Interviewer: The target is Stress-induced protein: MVGEQLETMDELLKLQAHLEKYQQIEMNEKDTCDKKELHFIRQEIYRTEVALKMLHEKFEEQTNSVIQSFATEKMISNLG

The starting nanobody, numbered sequentially along its chain: QVQLQESGGGLVQAGGSLRLSCAASGTIAGAILTGWYRQAPGKERELVAGILYPGHTFYADSVKGRFTISRDNAKNTVYLQMNSLKPEDTAVYYCAVETESPYSPYDYYYYWGQGTQVTVSS

Modelled complex:
């Protein structure tokens, strides 16, 4: 569970760097790209934004699961 | 899965030229971004030239007009022609390829070469 949370954090950092890279490319190249190329860049930005939102929600769920496992362990140790 | 091997680096006088090559072990034609990065001692790695799918080339301001990126899809090879070299171009140059994951829309595969040293003497 904690290992999965750390992996998700690493994925979030990689996606954020990916988003920032493509935002910079769009800003620098918007006047030299043709319509198809610019559409591709903007589509990549949008897709990455959606993926970041989904992954952030996954991280929140994993955080809650870790909290619950600590609560469960405390409960089990009090029974013994 | 994709292995990248750079070649063509070396020592050159200011004003000189070098041509870097990056051989890929598999097809790179469908890559999202194929590019050259460089890293000088004590500096962050920076993207200096790239090819965006399906073929748009772009350059950092510091190399625009002096460097030219190209790709030969039949040979799975990417080139960086570097002209009018300056001492500030001294760095390790890395070839990189970025591909979309077939398993997840929010995951990307990043492949890096081991780098080739370029040294420009004044």

Designer: All structures and binding effects discussed here are computed predictions, not measurements.

Interviewer: What does Leu33→Phe + Gly55→Thr + Tyr106→Val do to the nanobody?

Designer: Predicted binding is reduced, and the starting design stays. Originally, Leu33 in CDR1 grazes the target's Lys21 and Tyr22, Gly55 in CDR2 grazes its Glu37, and Tyr106 in CDR3 rests against its Ala51. The variant has no reliable modelled pose, so the cause is unclear.

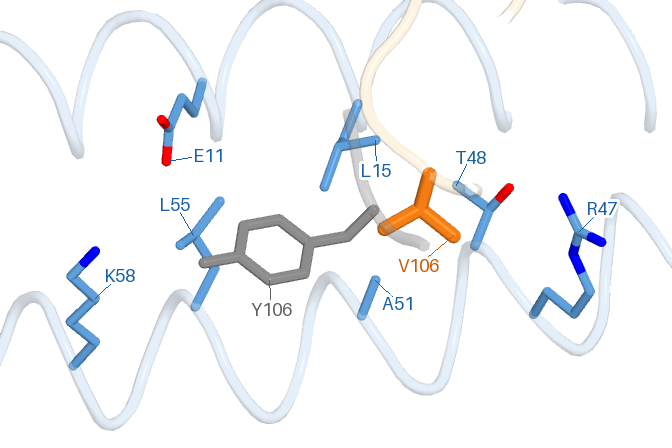
Tyr106→Val near Ala51 and Leu55, with old side chains gray, new ones orange and target residues blue. Here and below, any dashes link polar atoms that lie close in one sampled model; a bond that most other predictions lack is treated as absent in the text.

Interviewer: And Ile32→Ala + Glu100→Asp + Tyr106→Ser?

Designer: Predicted binding is essentially unchanged, so none is kept. In CDR1, Ala32 only brushes the target's Tyr22 and Phe40, where isoleucine packed. In CDR3, Asp100 preserves the salt bridge to the target's Arg47 but lies near its like-charged Glu44, and Ser106 trades Ala51 for a hydrogen bond to the target's Glu11. Gains and losses may cancel.

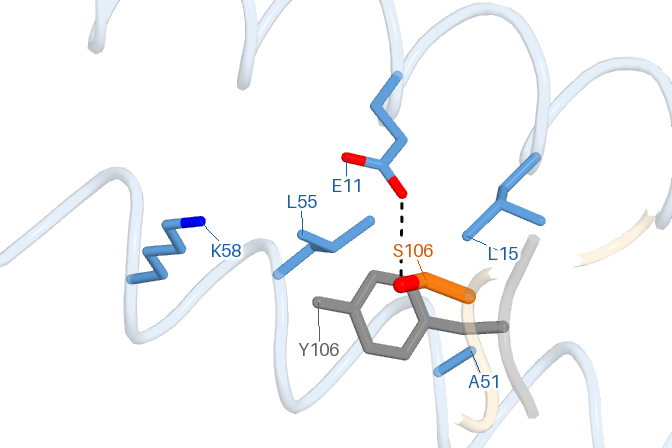
Tyr106→Ser with the target's Glu11 and Ala51.

Interviewer: What about Tyr53→Pro + Glu100→Arg + Asp107→Gly?

Designer: Predicted affinity is higher, making this the best design so far. Pro53 in CDR2 meets the target's Phe40 as tyrosine did, and position 107 makes no lasting contact either way. Arg100 switches the salt bridge from the target's Arg47 to its Glu44, while lying against Arg47 despite their shared charge. That pairing may help, but no replacement can be credited alone.

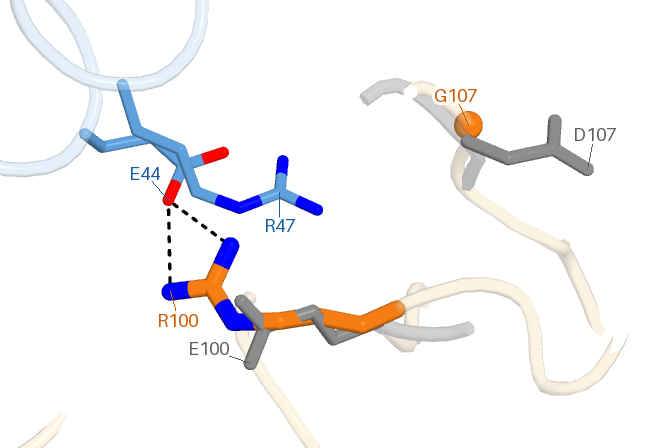
Glu100→Arg and Asp107→Gly with the target's Glu44 and Arg47.

Interviewer: With those in place, what does Ala31→Ile do?

Designer: The nanobody is predicted to bind far more tightly, and Ile31 is carried forward. This CDR1 position goes from no lasting contact to merely brushing the target's Phe40, which hardly explains the gain. Elsewhere, the binder's His56 adds packing with the target's Glu29 and a backbone hydrogen bond to Glu37, and the binder's Glu98 gains a hydrogen bond to His18. The branched side chain may help indirectly by settling the loops.

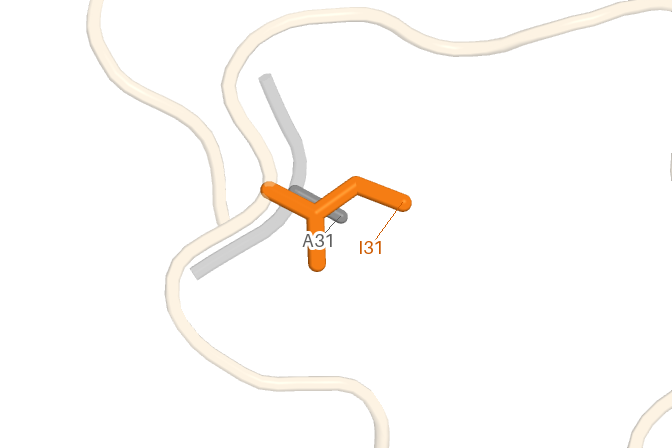
Ala31→Ile, with no target residue near enough to draw.

Interviewer: How does Phe58→Tyr fare?

Designer: Predicted affinity is much lower, so phenylalanine stays. Either ring, in CDR2, lies against the target's Ile25 and Glu29. With tyrosine, the binder's Lys64 gains a salt bridge to Glu29, but its His56 loses contact with the target's Thr32 and the backbone hydrogen bond to Glu37. The added hydroxyl perhaps shifts how the loop sits.

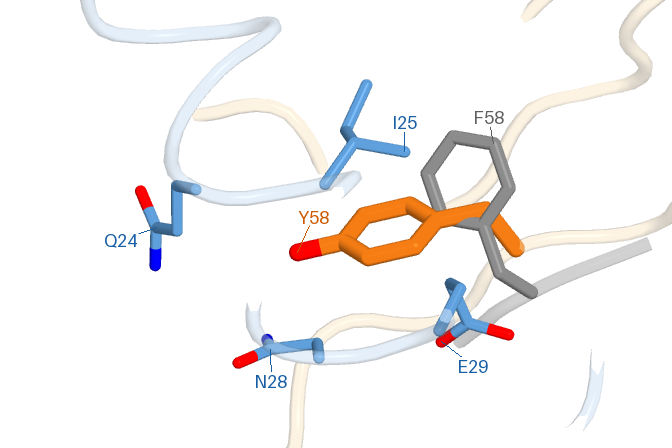
Phe58→Tyr beside the target's Ile25 and Glu29.

Interviewer: And Ala29→Phe?

Designer: It leaves predicted binding about the same and is not adopted. Neither side chain at this CDR1 position engages the target steadily, so the ring apparently finds nothing to cover.

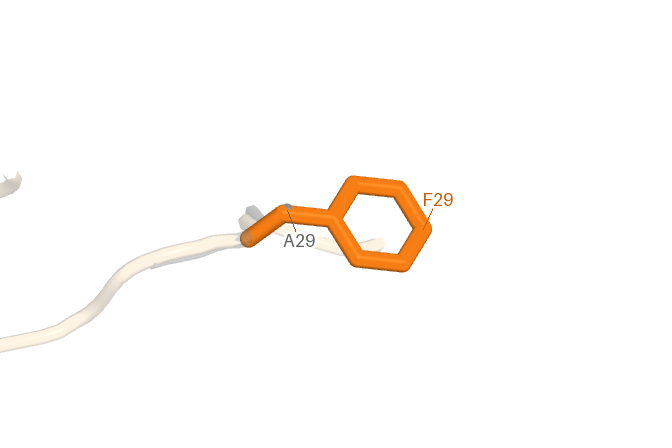
Ala29→Phe, with no target residue within drawing range.

Interviewer: What happens with Ile32→Ala by itself?

Designer: Predicted binding is greatly reduced, and Ile32 remains. Isoleucine nestles against the target's Tyr22, Phe40 and Glu44, which alanine scarcely reaches, and the binder's Glu98 also loses its hydrogen bond to His18. Hydrophobic bulk seems valuable here. The same replacement appeared in a neutral trial earlier, so its cost may depend on the surrounding sequence.

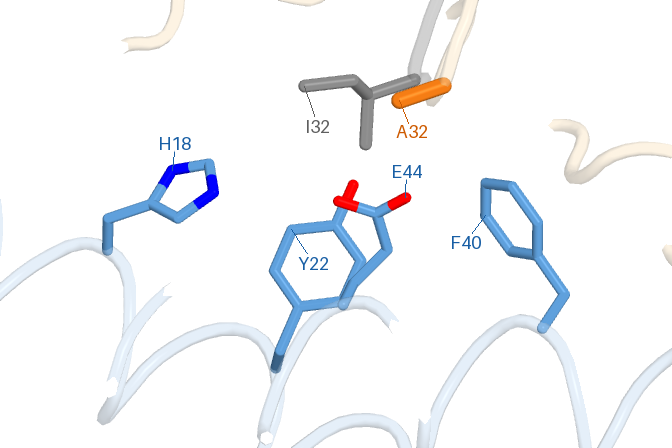
Ile32→Ala facing the target's Tyr22, Phe40 and Glu44.

Interviewer: What of Ile32→Leu + Pro53→Ile + Arg100→Asp?

Designer: This variant is predicted to bind more weakly and is set aside. Leu32 retains the target's Phe40 and Glu44 but misses Tyr22, while Ile53 meets Phe40 as proline did. Asp100 pairs with the target's Arg47 and puts a negative charge near Glu44, arginine's former partner. The altered shape at 32 or the charge reversal could each contribute.

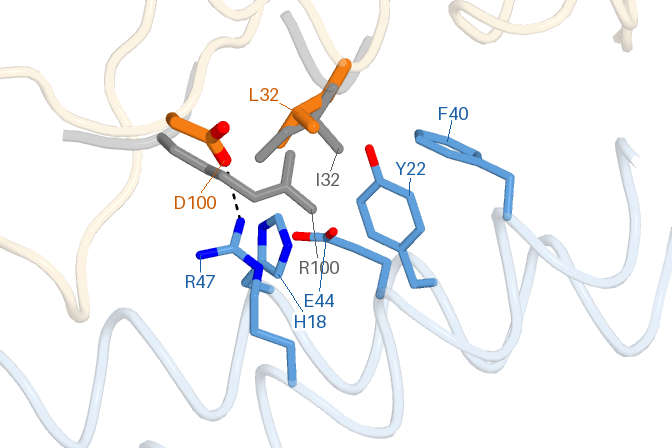
Ile32→Leu and Arg100→Asp with the target's Tyr22, Phe40, Glu44 and Arg47.

Interviewer: And Ile31→Phe + Glu98→Trp + Arg100→Asp?

Designer: Predicted affinity is far lower, and the best design so far stands. There, Glu98 in CDR3 forms a salt bridge with the target's Lys21 and hydrogen bonds with its His18 and Tyr22. Tryptophan cannot supply that charge, and Ile31 and Arg100 disappear too. With no dependable pose for the variant, these are only possible causes.

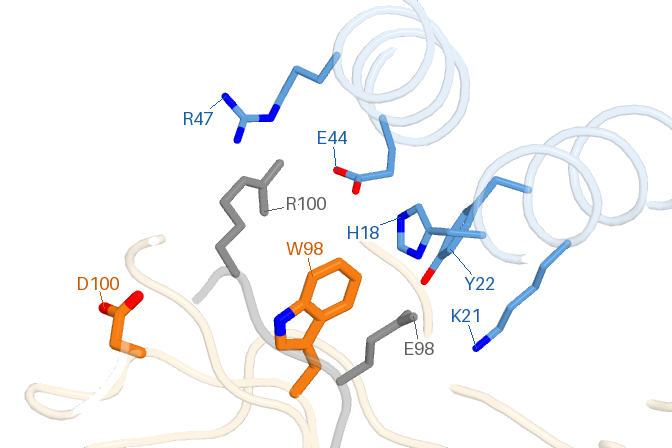
Glu98→Trp and Arg100→Asp laid onto the earlier design's pose, near the target's Lys21, Glu44 and Arg47.

Interviewer: How about Ile32→Ala + Glu98→Asn + Arg100→Asn?

Designer: Predicted binding is sharply reduced, so these are dropped. Again no trustworthy pose emerges. Asparagine can form hydrogen bonds, but not the salt bridges to the target's Lys21 and Glu44. Since Ala32 is already costly alone, the trial cannot show how much those charges matter.

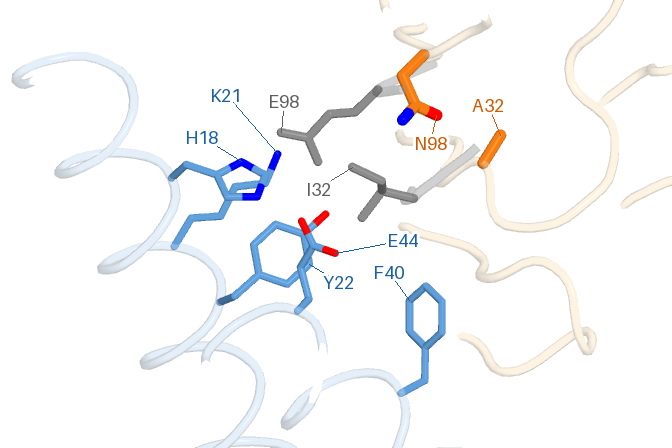
Glu98→Asn and Ile32→Ala laid onto the earlier design's pose, near the target's Lys21, Tyr22 and Phe40.

Interviewer: What follows from His56→Tyr + Phe58→Ala + Tyr106→Phe?

Designer: The variant is predicted to bind much more weakly and is not kept. Its placement is uncertain. Beforehand, His56 in CDR2 hydrogen bonds to the target's Glu29 and Glu37 and lies against the loop residues Thr32 and Cys33, while Tyr106 covers the target's Ala51, Met54 and Leu55. Tyr56 might crowd that loop, and Ala58 lacks the ring that covered the target's Ile25, but the effects cannot be separated.

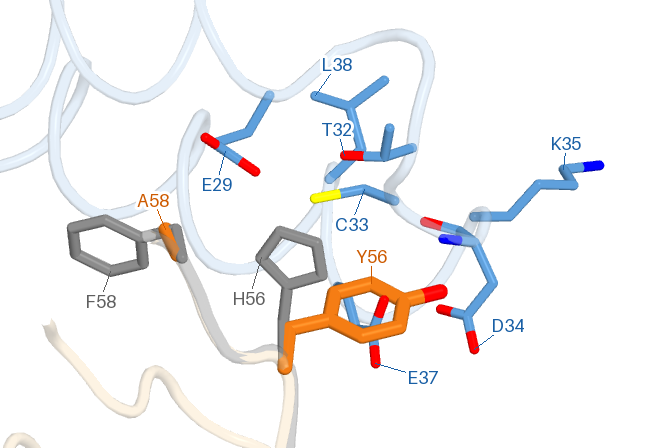
His56→Tyr and Phe58→Ala laid onto the earlier design's pose, near the target's Glu29, Thr32, Cys33 and Glu37.

Interviewer: And Gly30→Asn?

Designer: Predicted affinity hardly moves, so glycine stays. This CDR1 position has no persistent target contact before or after, and the new amide seems to find no partner there.

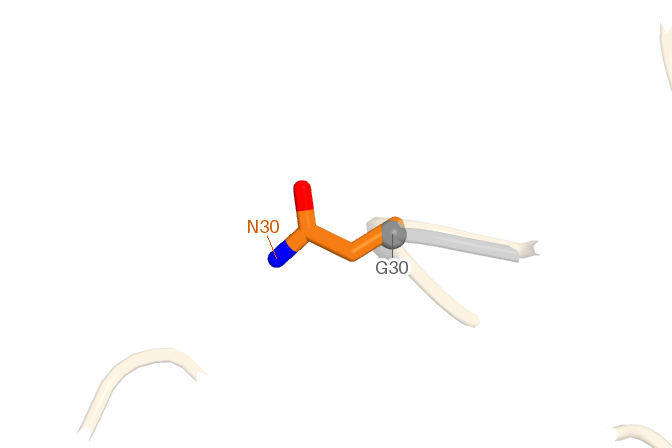
Gly30→Asn, with no target residue close enough to show.

Interviewer: What does Pro54→Gly + Thr99→Leu + Tyr110→Glu bring?

Designer: Predicted binding is improved, and this becomes the best design so far. In CDR2, Pro54 rested against the target's Glu37 and Phe40, whereas Gly54 makes a backbone hydrogen bond to Glu37. Glycine has the backbone NH that proline lacks, which suits a carboxylate. In CDR3, position 99 stays clear of the target, and Glu110 gives up tyrosine's hydrogen bond to the target's Lys21. Elsewhere, the binder's Leu33 gains packing with Tyr22, while its His56 loses a side-chain hydrogen bond to Glu37. Gly54 is a plausible contributor, but is never tested alone.

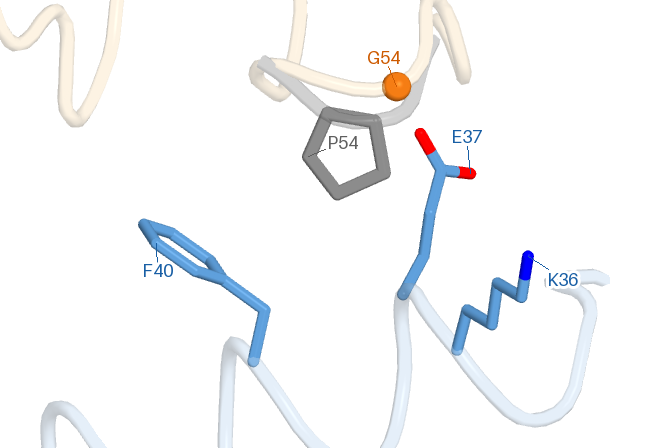
Pro54→Gly beside the target's Glu37 and Phe40.

Interviewer: From there, what about His56→Lys?

Designer: Predicted binding is roughly unchanged, and histidine is retained. Lysine turns the hydrogen bond with the target's Glu29 into a salt bridge and adds hydrogen bonding to its Thr32. However, the binder's backbone at 54, 55 and 56 stops bonding to Glu37, which may offset the gain.

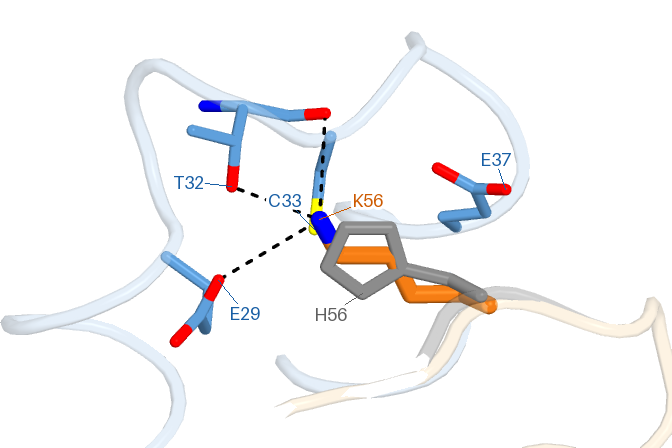
His56→Lys among the target's Glu29, Thr32, Cys33 and Glu37.

Interviewer: And Leu52→Asn?

Designer: Predicted affinity is much lower, so Leu52 stays. This CDR2 leucine sits against the target's Glu37 and Ile41. Asparagine hydrogen bonds to Glu37 and touches Phe40, but leaves Ile41. The binder's Ile32 and Leu33 also lose the target's Tyr22, and its Pro53 loses Phe40. A polar bond seems a poor substitute for this hydrophobic packing.

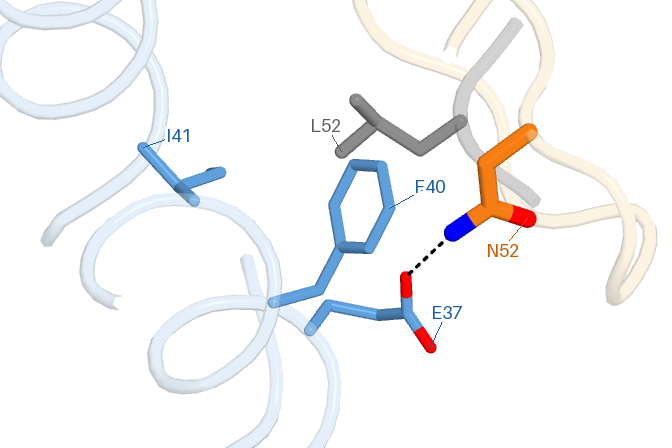
Leu52→Asn with the target's Glu37, Phe40 and Ile41.

Interviewer: How does Phe58→Arg + Tyr106→Phe + Tyr108→Val turn out?

Designer: It is predicted to bind far more weakly and is discarded. Arg58 makes a salt bridge with the target's Glu29 but gives up the ring's packing with Ile25. Position 106 moves from the target's Arg47 and Val50 to its Ala51, Met54 and Leu55. Val108 in CDR3 still touches the target's His18 but lacks tyrosine's hydrogen bond to it. Losing either ring, at 58 or 108, could matter.

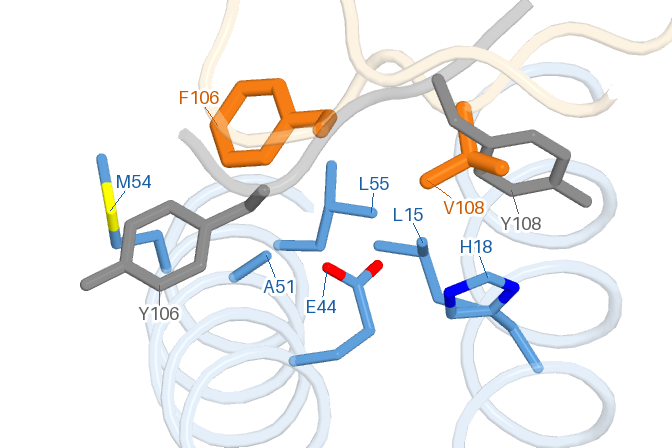
Tyr106→Phe and Tyr108→Val, with the old binder laid onto the new pose, near the target's His18, Ala51, Met54 and Leu55.

Interviewer: Which design is best overall?

Designer: The one carrying Ala31→Ile + Tyr53→Pro + Pro54→Gly + Thr99→Leu + Glu100→Arg + Asp107→Gly + Tyr110→Glu. Its predicted affinity is far higher than the starting nanobody's, and its interface is modelled with confidence.

Its sequence is: QVQLQESGGGLVQAGGSLRLSCAASGTIAGIILTGWYRQAPGKERELVAGILPGGHTFYADSVKGRFTISRDNAKNTVYLQMNSLKPEDTAVYYCAVELRSPYSPYGYYEYWGQGTQVTVSS

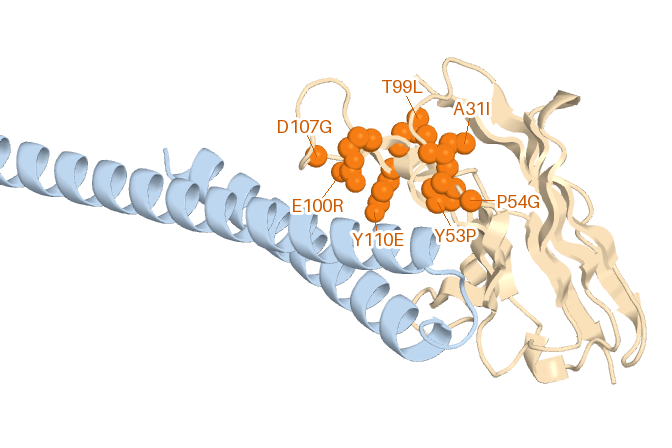
The whole final complex, with the target pale blue, the binder pale orange and side chains that differ from the start as orange spheres.

Interviewer: So what does this target want from a binder?

Designer: The predictions favor hydrophobic side chains against its helices: Ile32 against the target's Tyr22 and Phe40, Leu52 against its Ile41, and Phe58 against its Ile25. Single replacements support each of these, and also Ile31, whose benefit appears indirect.

They also favor matched polar partners, though that evidence comes mostly from combined replacements. The binder's Glu98 pairs with the target's Lys21 and Tyr22, Arg100 with its Glu44, and Tyr108 with its His18. The backbone of the binder's Gly54, Gly55 and His56 bonds to the target's Glu37, and histidine or lysine at 56 suits its Glu29.

In the favored design, avoid shrinking Ile32, making Leu52 polar or adding a hydroxyl to Phe58. The larger side chains tried at binder positions 29 and 30 bring no predicted benefit, and a new salt bridge or hydrogen bond need not improve predicted binding when existing contacts are lost with it.